An antibody Fv against a Bacillaceae plasmid stabilization protein

The surface that this antibody covered on its target, a plasmid stabilization protein from Bacillaceae, was mostly helical, with a short stretch of strand alongside. It combined nonpolar side chains with lysines, arginine and a few acidic residues.

Target sequence: MYDIIFSKQAKKFIDKQDKVTKKRLRNAMLELSENPYRAKDVKKLKGDKAYRKRVANFRIIFDIIDQKLVVNVLKVDNRGQVYRK

Starting Fv: VH: QVQLVQSGAEVKKPGASVKVSCKGSGYTFTDYYMHWVRQAPGQRLEWIGEINPEDGRTKYNQKFKGRVTLTVDISASTAYMELSSLRSEDTAVYYCARGPTPQPDGVLDIWGQGTLVTVSS VL: DVVMTQSPLSLPVTPGEPASISCRSSQSDPIDSFLALLNWYLQKPGQSPQLLIYGDDDLASGVPDRFSGSGSGTDFTLKISRVEAEDVGVYYCMQASLSSVTFGQGTKVEIK

Modelled complex:
């Protein structure tokens, strides 16, 4: 099992979500912690050491520090917003 | 039918070791973590640790680290918990319980019947 | 170290009436609380514990729907809408995190 750490952006994004969304994101994070190499809907980003996991309308950007068995969550955002930022 | 069957009661002297077995049946043994939990007389449940049967990875409650060893025999669908340097406060019922691998540790859906370990001088 | 605190510790009930058990976690960090799961177990007299509620509020397979879980963060509640004689025993909340599993003290439910 891998430890998980979160960026400041990821923590703020998660904290703002409602209970249903938090539970969905939590389950995705627990899947990454179990085995990030077996997690569903994961793709390695081109030209980067980071990975992307999709969860409904959300995207989790992370990297893996294998020597420490750590998943480092770099970013979480909402991909499906019609109005943008 | 999913079942966990544990070895029988044990009586030990202080300083000895005990090894409790837990045989799983009715499911794919390597699809689930095996957890160990104990309950001293009149006390709350206490988590001891877990083992992933697929790769042998373990995690222990720090209270027991150094005295507990979790192992599995995949071919026998059996998990083992060994507790060394026994003390009188280790007198308890010891349970095995399984948890799903894609879920967090501690979702314990099926439990063994328990094994009473008595440590007395 | 996370401490789980249940209230009440003893709950005498009359069959047919509702019952409610609270559980509080000492885990205050919002991210650690976000990752933690809260489960409920019943240990009937002379039996192994059995799972009632997992993931804060999901009913385990085969558990009657008179049982329900609610809450989030640090405050959680188990409710029995109408207590039956078979519901006696000790109820435990349990918080599972990535690093540890911690049980509450238990709430003994008995017929008065």
């Amino acid at each position: 099992m891998y430890d998980i750490i979160f960026s400041k952006q990821a923590k703020k994004f998660i904290d703002k979500q409602d209970k249903v969304t938090k539970k969905r994101l939590r389950n995705a994070m627990l899947e990454l912690s179990e085995n990030p190499y077996r997690a569903k809907d994961v793709k390695k980003l081109k030209g980067d050491k980071a990975y992307r996991k999709r969860v409904a309308n959300f995207r989790i950007i992370f990297d893996i520090i294998d020597q420490k068995l750590v998943v480092n969550v770099l970013k979480v955002d909402n991909r499906g917003q019609v109005y943008r930022k | 039918q999913v079942q966990l069957v544990q070895s029988g009661a044990e009586v030990k002297k202080p300083g000895a070791s005990v090894k409790v077995s837990c045989k799983g049946s009715g499911y794919t043994f390597t699809d689930y973590y095996m957890h160990w939990v104990r309950q001293a007389p009149g006390q709350r449940l206490e988590w001891i640790g877990e083992i992933n049967p697929e790769d042998g990875r373990t995690k222990y409650n720090q209270k027991f680290k150094g005295r507990v060893t979790l192992t599995v025999d995949i071919s026998a669908s059996t998990a083992y918990m060994e507790l060394s340097s026994l003390r009188s406060e280790d007198t308890a019922v010891y349970y095995c319980a399984r948890g799903p691998t894609p879920q967090p540790d501690g979702v314990l859906d099926i439990w063994g019947q328990g094994t009473l370990v008595t440590v007395s001088s | 170290d996370v401490v789980m605190t249940q209230s009440p510790l003893s709950l005498p009930v009359t069959p047919g009436e509702p019952a409610s058990i609270s559980c509080r976690s000492s885990q205050s960090d919002p991210i650690d609380s976000f990752l933690a799961l809260l489960n409920w177990y019943l240990q009937k007299p002379g039996q192994s514990p059995q799972l009632l509620i997992y993931g804060d509020d999901d009913l385990a397979s085969g558990v009657p729907d008179r049982f329900s879980g609610s809450g989030s963060g640090t405050d959680f509640t188990l409710k029995i809408s109408r207590v039956e004689a078979e519901d006696v025993g000790v109820y435990y909340c349990m918080q599972a995190s990535l690093s540890s599993v911690t049980f509450g003290q238990g709430t003994k439910v008995e017929i008065k």

All structures and outcomes described here came from computation, and none was measured by experiment. Residues are numbered sequentially along each chain, not by an antibody scheme. Binder residues carry the prefix VH or VL, and target residues have none.

In the starting model, CDR-L1 lay against the nonpolar residues, CDR-L2 faced K19, K23 and R26, and the heavy chain met E34 and R38. This design was the first lead, and each variant was made from the lead of the moment.

The first edit, VH N52->V, replaced a CDR-H2 asparagine that only grazed E34. The binder carrying it was predicted to underperform the current lead. Valine made no steady contact, and VL L98 lost its packing against L30. A branched nonpolar group was probably a poorer neighbour for the carboxylate than an amide.

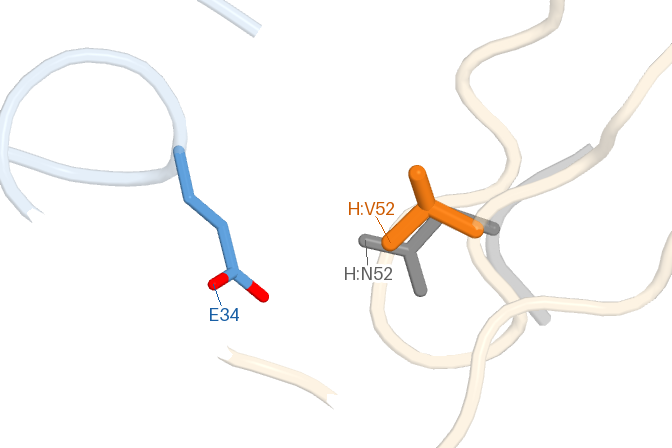
VH N52->V beside E34, with the old side chain in gray, the new one in orange and the target residue in blue. In every panel, a dashed line is a polar contact in that particular model; only those that persist from model to model count as bonds in the text.

VL P30->N/A36->V changed two CDR-L1 residues, a proline that brushed D15 and an alanine that formed a backbone hydrogen bond with R26. In this variant the predicted interaction was greatly weakened, and no reliable binding arrangement emerged. Either edit might have disturbed the loop's shape, but their effects could not be separated.

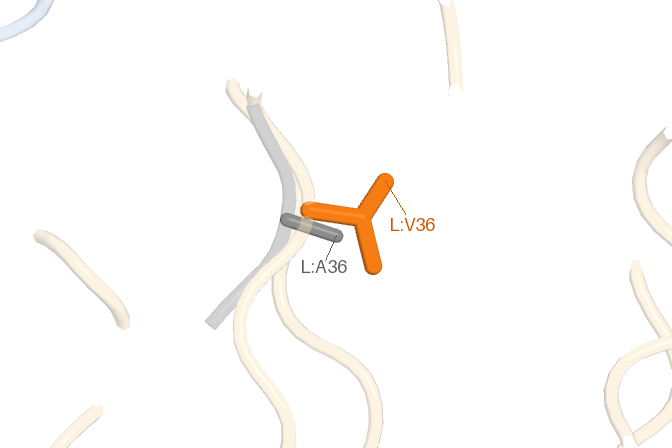
The VL A36->V edit, with no target residue near enough to be drawn.

VH R57->W put an indole in place of a CDR-H2 arginine in marginal contact with M1 and E34. Swapped into the current lead, it impaired modelled binding. Tryptophan did rest against M1, but this apparently failed to make up for losing the guanidinium near E34.

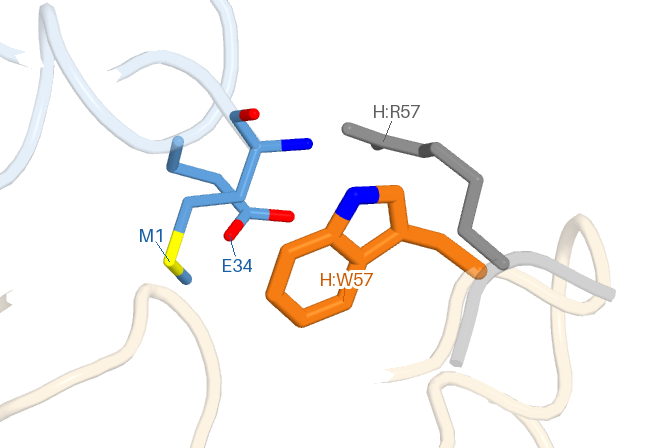
VH R57->W with target residues M1 and E34.

VL F34->D/D57->Y altered a phenylalanine nestled among I14, K22, L25, R26 and M29, and an aspartate paired with K19 and K23. In simulations, the variant bound far less favorably than the current lead and could not be placed with confidence. Charge in a nonpolar site and the removal of a salt-bridging group were both plausible causes.

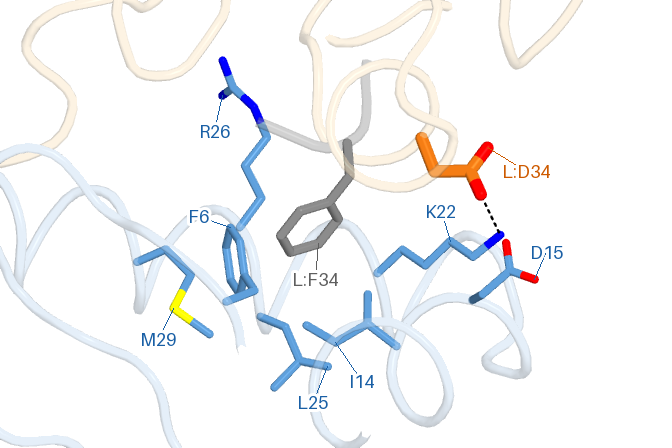
VL F34->D among F6, I14, K22, L25, R26 and M29.

VL F34->E changed only that phenylalanine, exchanging the ring beside I14, L25 and M29 for a carboxylate. This binder was predicted to fall far short of the current lead, and its position on the target was uncertain. Glutamate is costly to strip of water and presumably could not replace the ring's packing, even with K22 and R26 nearby.

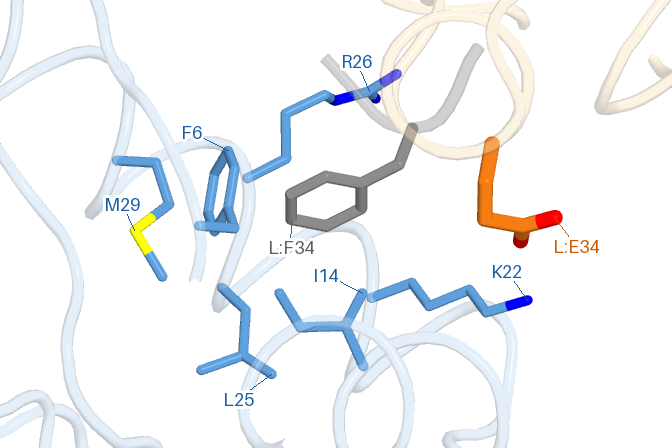
VL F34->E, laid onto the earlier design's pose, among F6, I14, K22, L25, R26 and M29.

VL P30->R placed a positive charge where proline lightly touched D15. The computed interaction was much weakened, leaving no dependable structure in which to look for an ion pair. Since both variants lacking this proline fared badly, its rigid backbone may have helped shape CDR-L1.

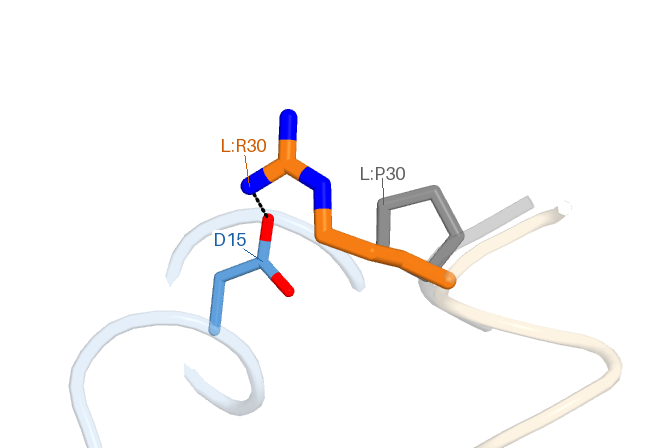
VL P30->R beside target residue D15.

VH R57->K kept the charge of the arginine that skirted M1 and E34 but shortened its reach. Introduced into the current lead, it severely impaired predicted binding, and no trustworthy complex formed. Together with the tryptophan result, this suggested a need for arginine's particular geometry, although such faint contacts did not explain so large a loss.

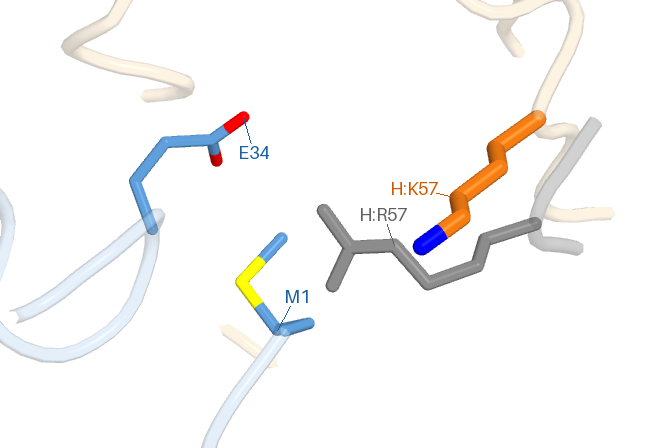
VH R57->K with target residues M1 and E34.

VL F34->Y added a hydroxyl to the ring lying against I14, K22, L25, R26 and M29. The simulated variant bound far less favorably than the current lead and found no convincing placement. Aromatic character alone was evidently insufficient. As with the acidic replacements, the site seemed to reject a polar group, and here it may also have lacked room.

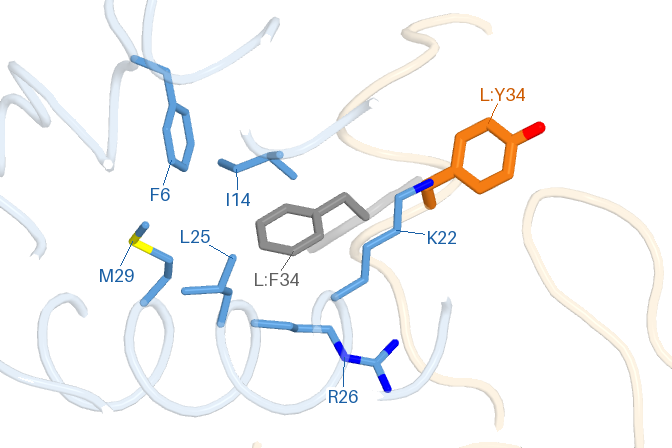
VL F34->Y, laid onto the earlier design's pose, with F6, I14, K22, L25, R26 and M29.

VL D56->E lengthened by one methylene a CDR-L2 aspartate that formed a salt bridge with R26. The resulting binder was predicted to outperform the current lead by a wide margin and took its place. Glutamate kept the bridge to R26 and added one to K19, while VL L98 lost contact with I4. The extra reach probably let one carboxylate serve both basic residues.

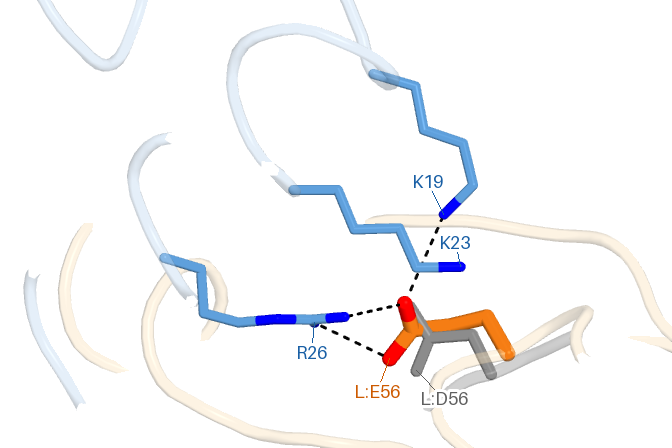
VL D56->E with K19, K23 and R26.

VH P102->N/VL L98->Q put amides in both CDR3 loops, where the proline had rested on E34 and the leucine on L30 and S33. In this variant the modelled interaction was weakened. The asparagine had no lasting contact, while the glutamine hydrogen-bonded to the backbone of I4. Elsewhere, VL F34 gained packing with F6 and VL S72 with K19. These gains apparently did not repay the lost packing, though neither edit could be blamed alone.

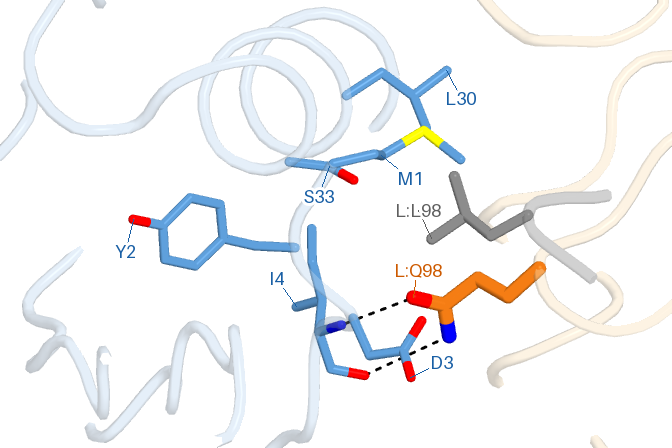
VL L98->Q with M1, Y2, D3, I4, L30 and S33.

VL A36->S/L37->V changed two neighbours of R26, the alanine engaging it through a backbone hydrogen bond and the leucine through packing. Swapped into the current lead, the pair left predicted binding about the same and was not kept. Both contacts survived, and VH N52 gained a hydrogen bond to E34. The tolerance was consistent with a backbone bond that did not require alanine and packing that a smaller residue could supply.

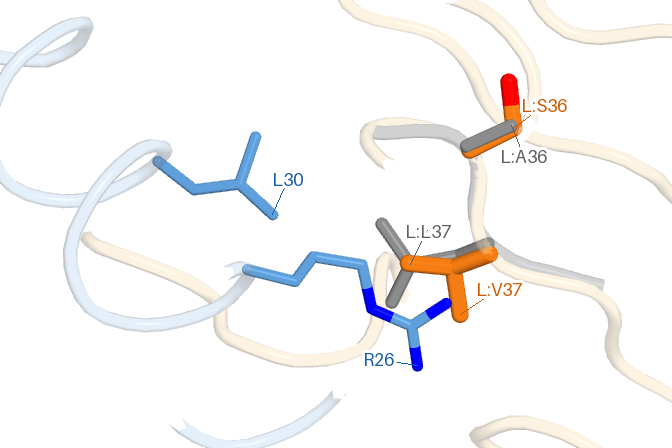
VL A36->S/L37->V beside R26 and L30.

VL F34->Y/L35->V combined tyrosine in the site around I14, L25 and M29 with a shortening of the leucine that leaned on F6. In simulations, this variant bound much less favorably than the current lead, with no well-defined complex. The tyrosine could have accounted for this, given its earlier effect alone, so the valine's contribution remained unknown.

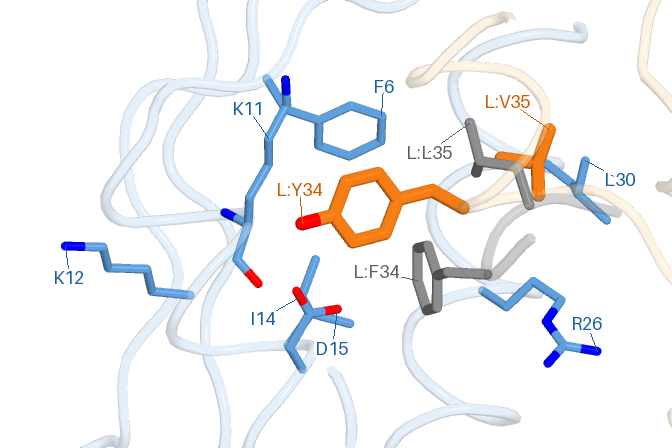
VL F34->Y/L35->V with F6, K11, I14, R26 and L30 among the target residues drawn.

VH P102->S/VL E56->D replaced the proline against E34 and returned the glutamate bridging K19 and R26 to aspartate. This binder was expected to underperform the current lead. Serine made no stable contact, and aspartate reached only R26. Losing the K19 bridge likely contributed, in keeping with the earlier single edit, but the proline's share was not isolated.

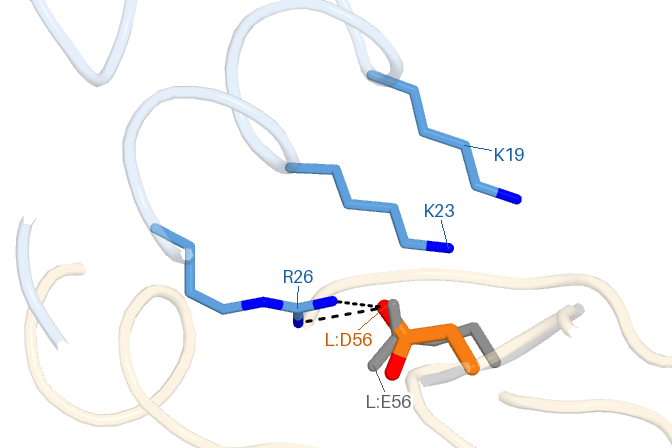
VL E56->D with K19, K23 and R26.

VL S33->Q/L37->Q replaced a serine with no consistent target contact and the leucine lying against R26. The predicted interaction was strengthened, and this variant became the current lead. VL Q33 still made no steady contact and VL Q37 still lay against R26, so the contacts did not explain the gain. An amide may have suited the arginine's surroundings better than leucine, but neither edit was tested alone.

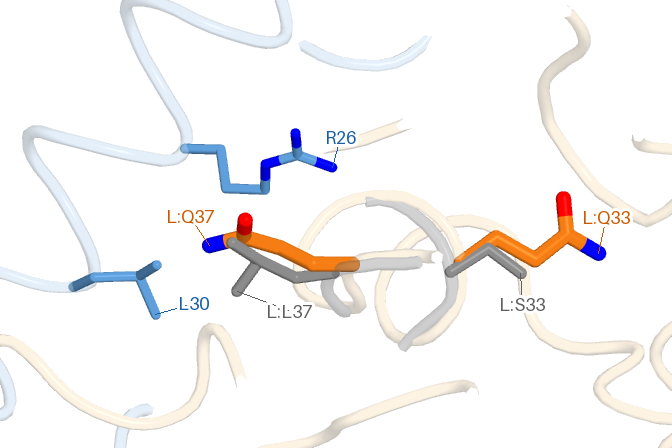
VL S33->Q/L37->Q with R26 and L30.

VH E54->D shortened a CDR-H2 glutamate that had paired with R38 in the starting design but had no regular partner in the current lead. The change left computed binding essentially unaltered and was not carried forward. Aspartate also stayed unengaged, which probably explained why length mattered so little.

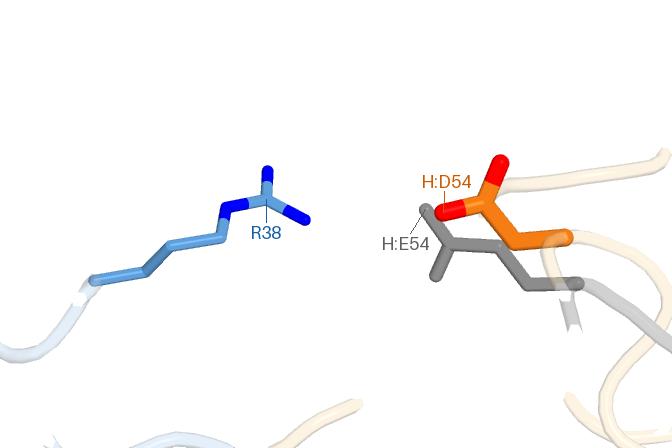
VH E54->D with target residue R38.

The best design overall carried VL S33->Q/L37->Q/D56->E. It was predicted to bind far better than the starting Fv, and its interface was modelled with confidence.

Final Fv: VH: QVQLVQSGAEVKKPGASVKVSCKGSGYTFTDYYMHWVRQAPGQRLEWIGEINPEDGRTKYNQKFKGRVTLTVDISASTAYMELSSLRSEDTAVYYCARGPTPQPDGVLDIWGQGTLVTVSS VL: DVVMTQSPLSLPVTPGEPASISCRSSQSDPIDQFLAQLNWYLQKPGQSPQLLIYGEDDLASGVPDRFSGSGSGTDFTLKISRVEAEDVGVYYCMQASLSSVTFGQGTKVEIK

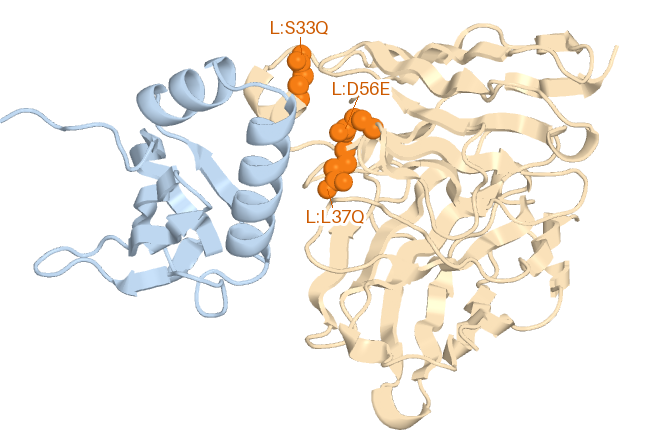
The whole final complex, with the target in pale blue, the binder in pale orange and side chains that differ from the start as orange spheres.

On this target, the predictions favored a nonpolar CDR-L1 anchor beside an acidic CDR-L2. The anchor was phenylalanine at VL 34, set among I14, K22, L25, R26 and M29, with VL I31 and VL L35 covering F6. Glutamate at VL 56 was long enough to span K19 and R26, while VL D57 and VL D58 paired with K23. Glutamines at VL 33 and 37 were favored as a pair. Around E34, the preferred design retained a hydrogen bond from VH Y33, a salt bridge from VH R57 and packing from VH P102.

The predictions disfavored a charge or even a hydroxyl at VL 34, the tested replacements of VL P30 and VH R57, and valine at VH 52. Polar residues at VH 102 and VL 98 also looked unpromising, although that evidence came only from combined edits.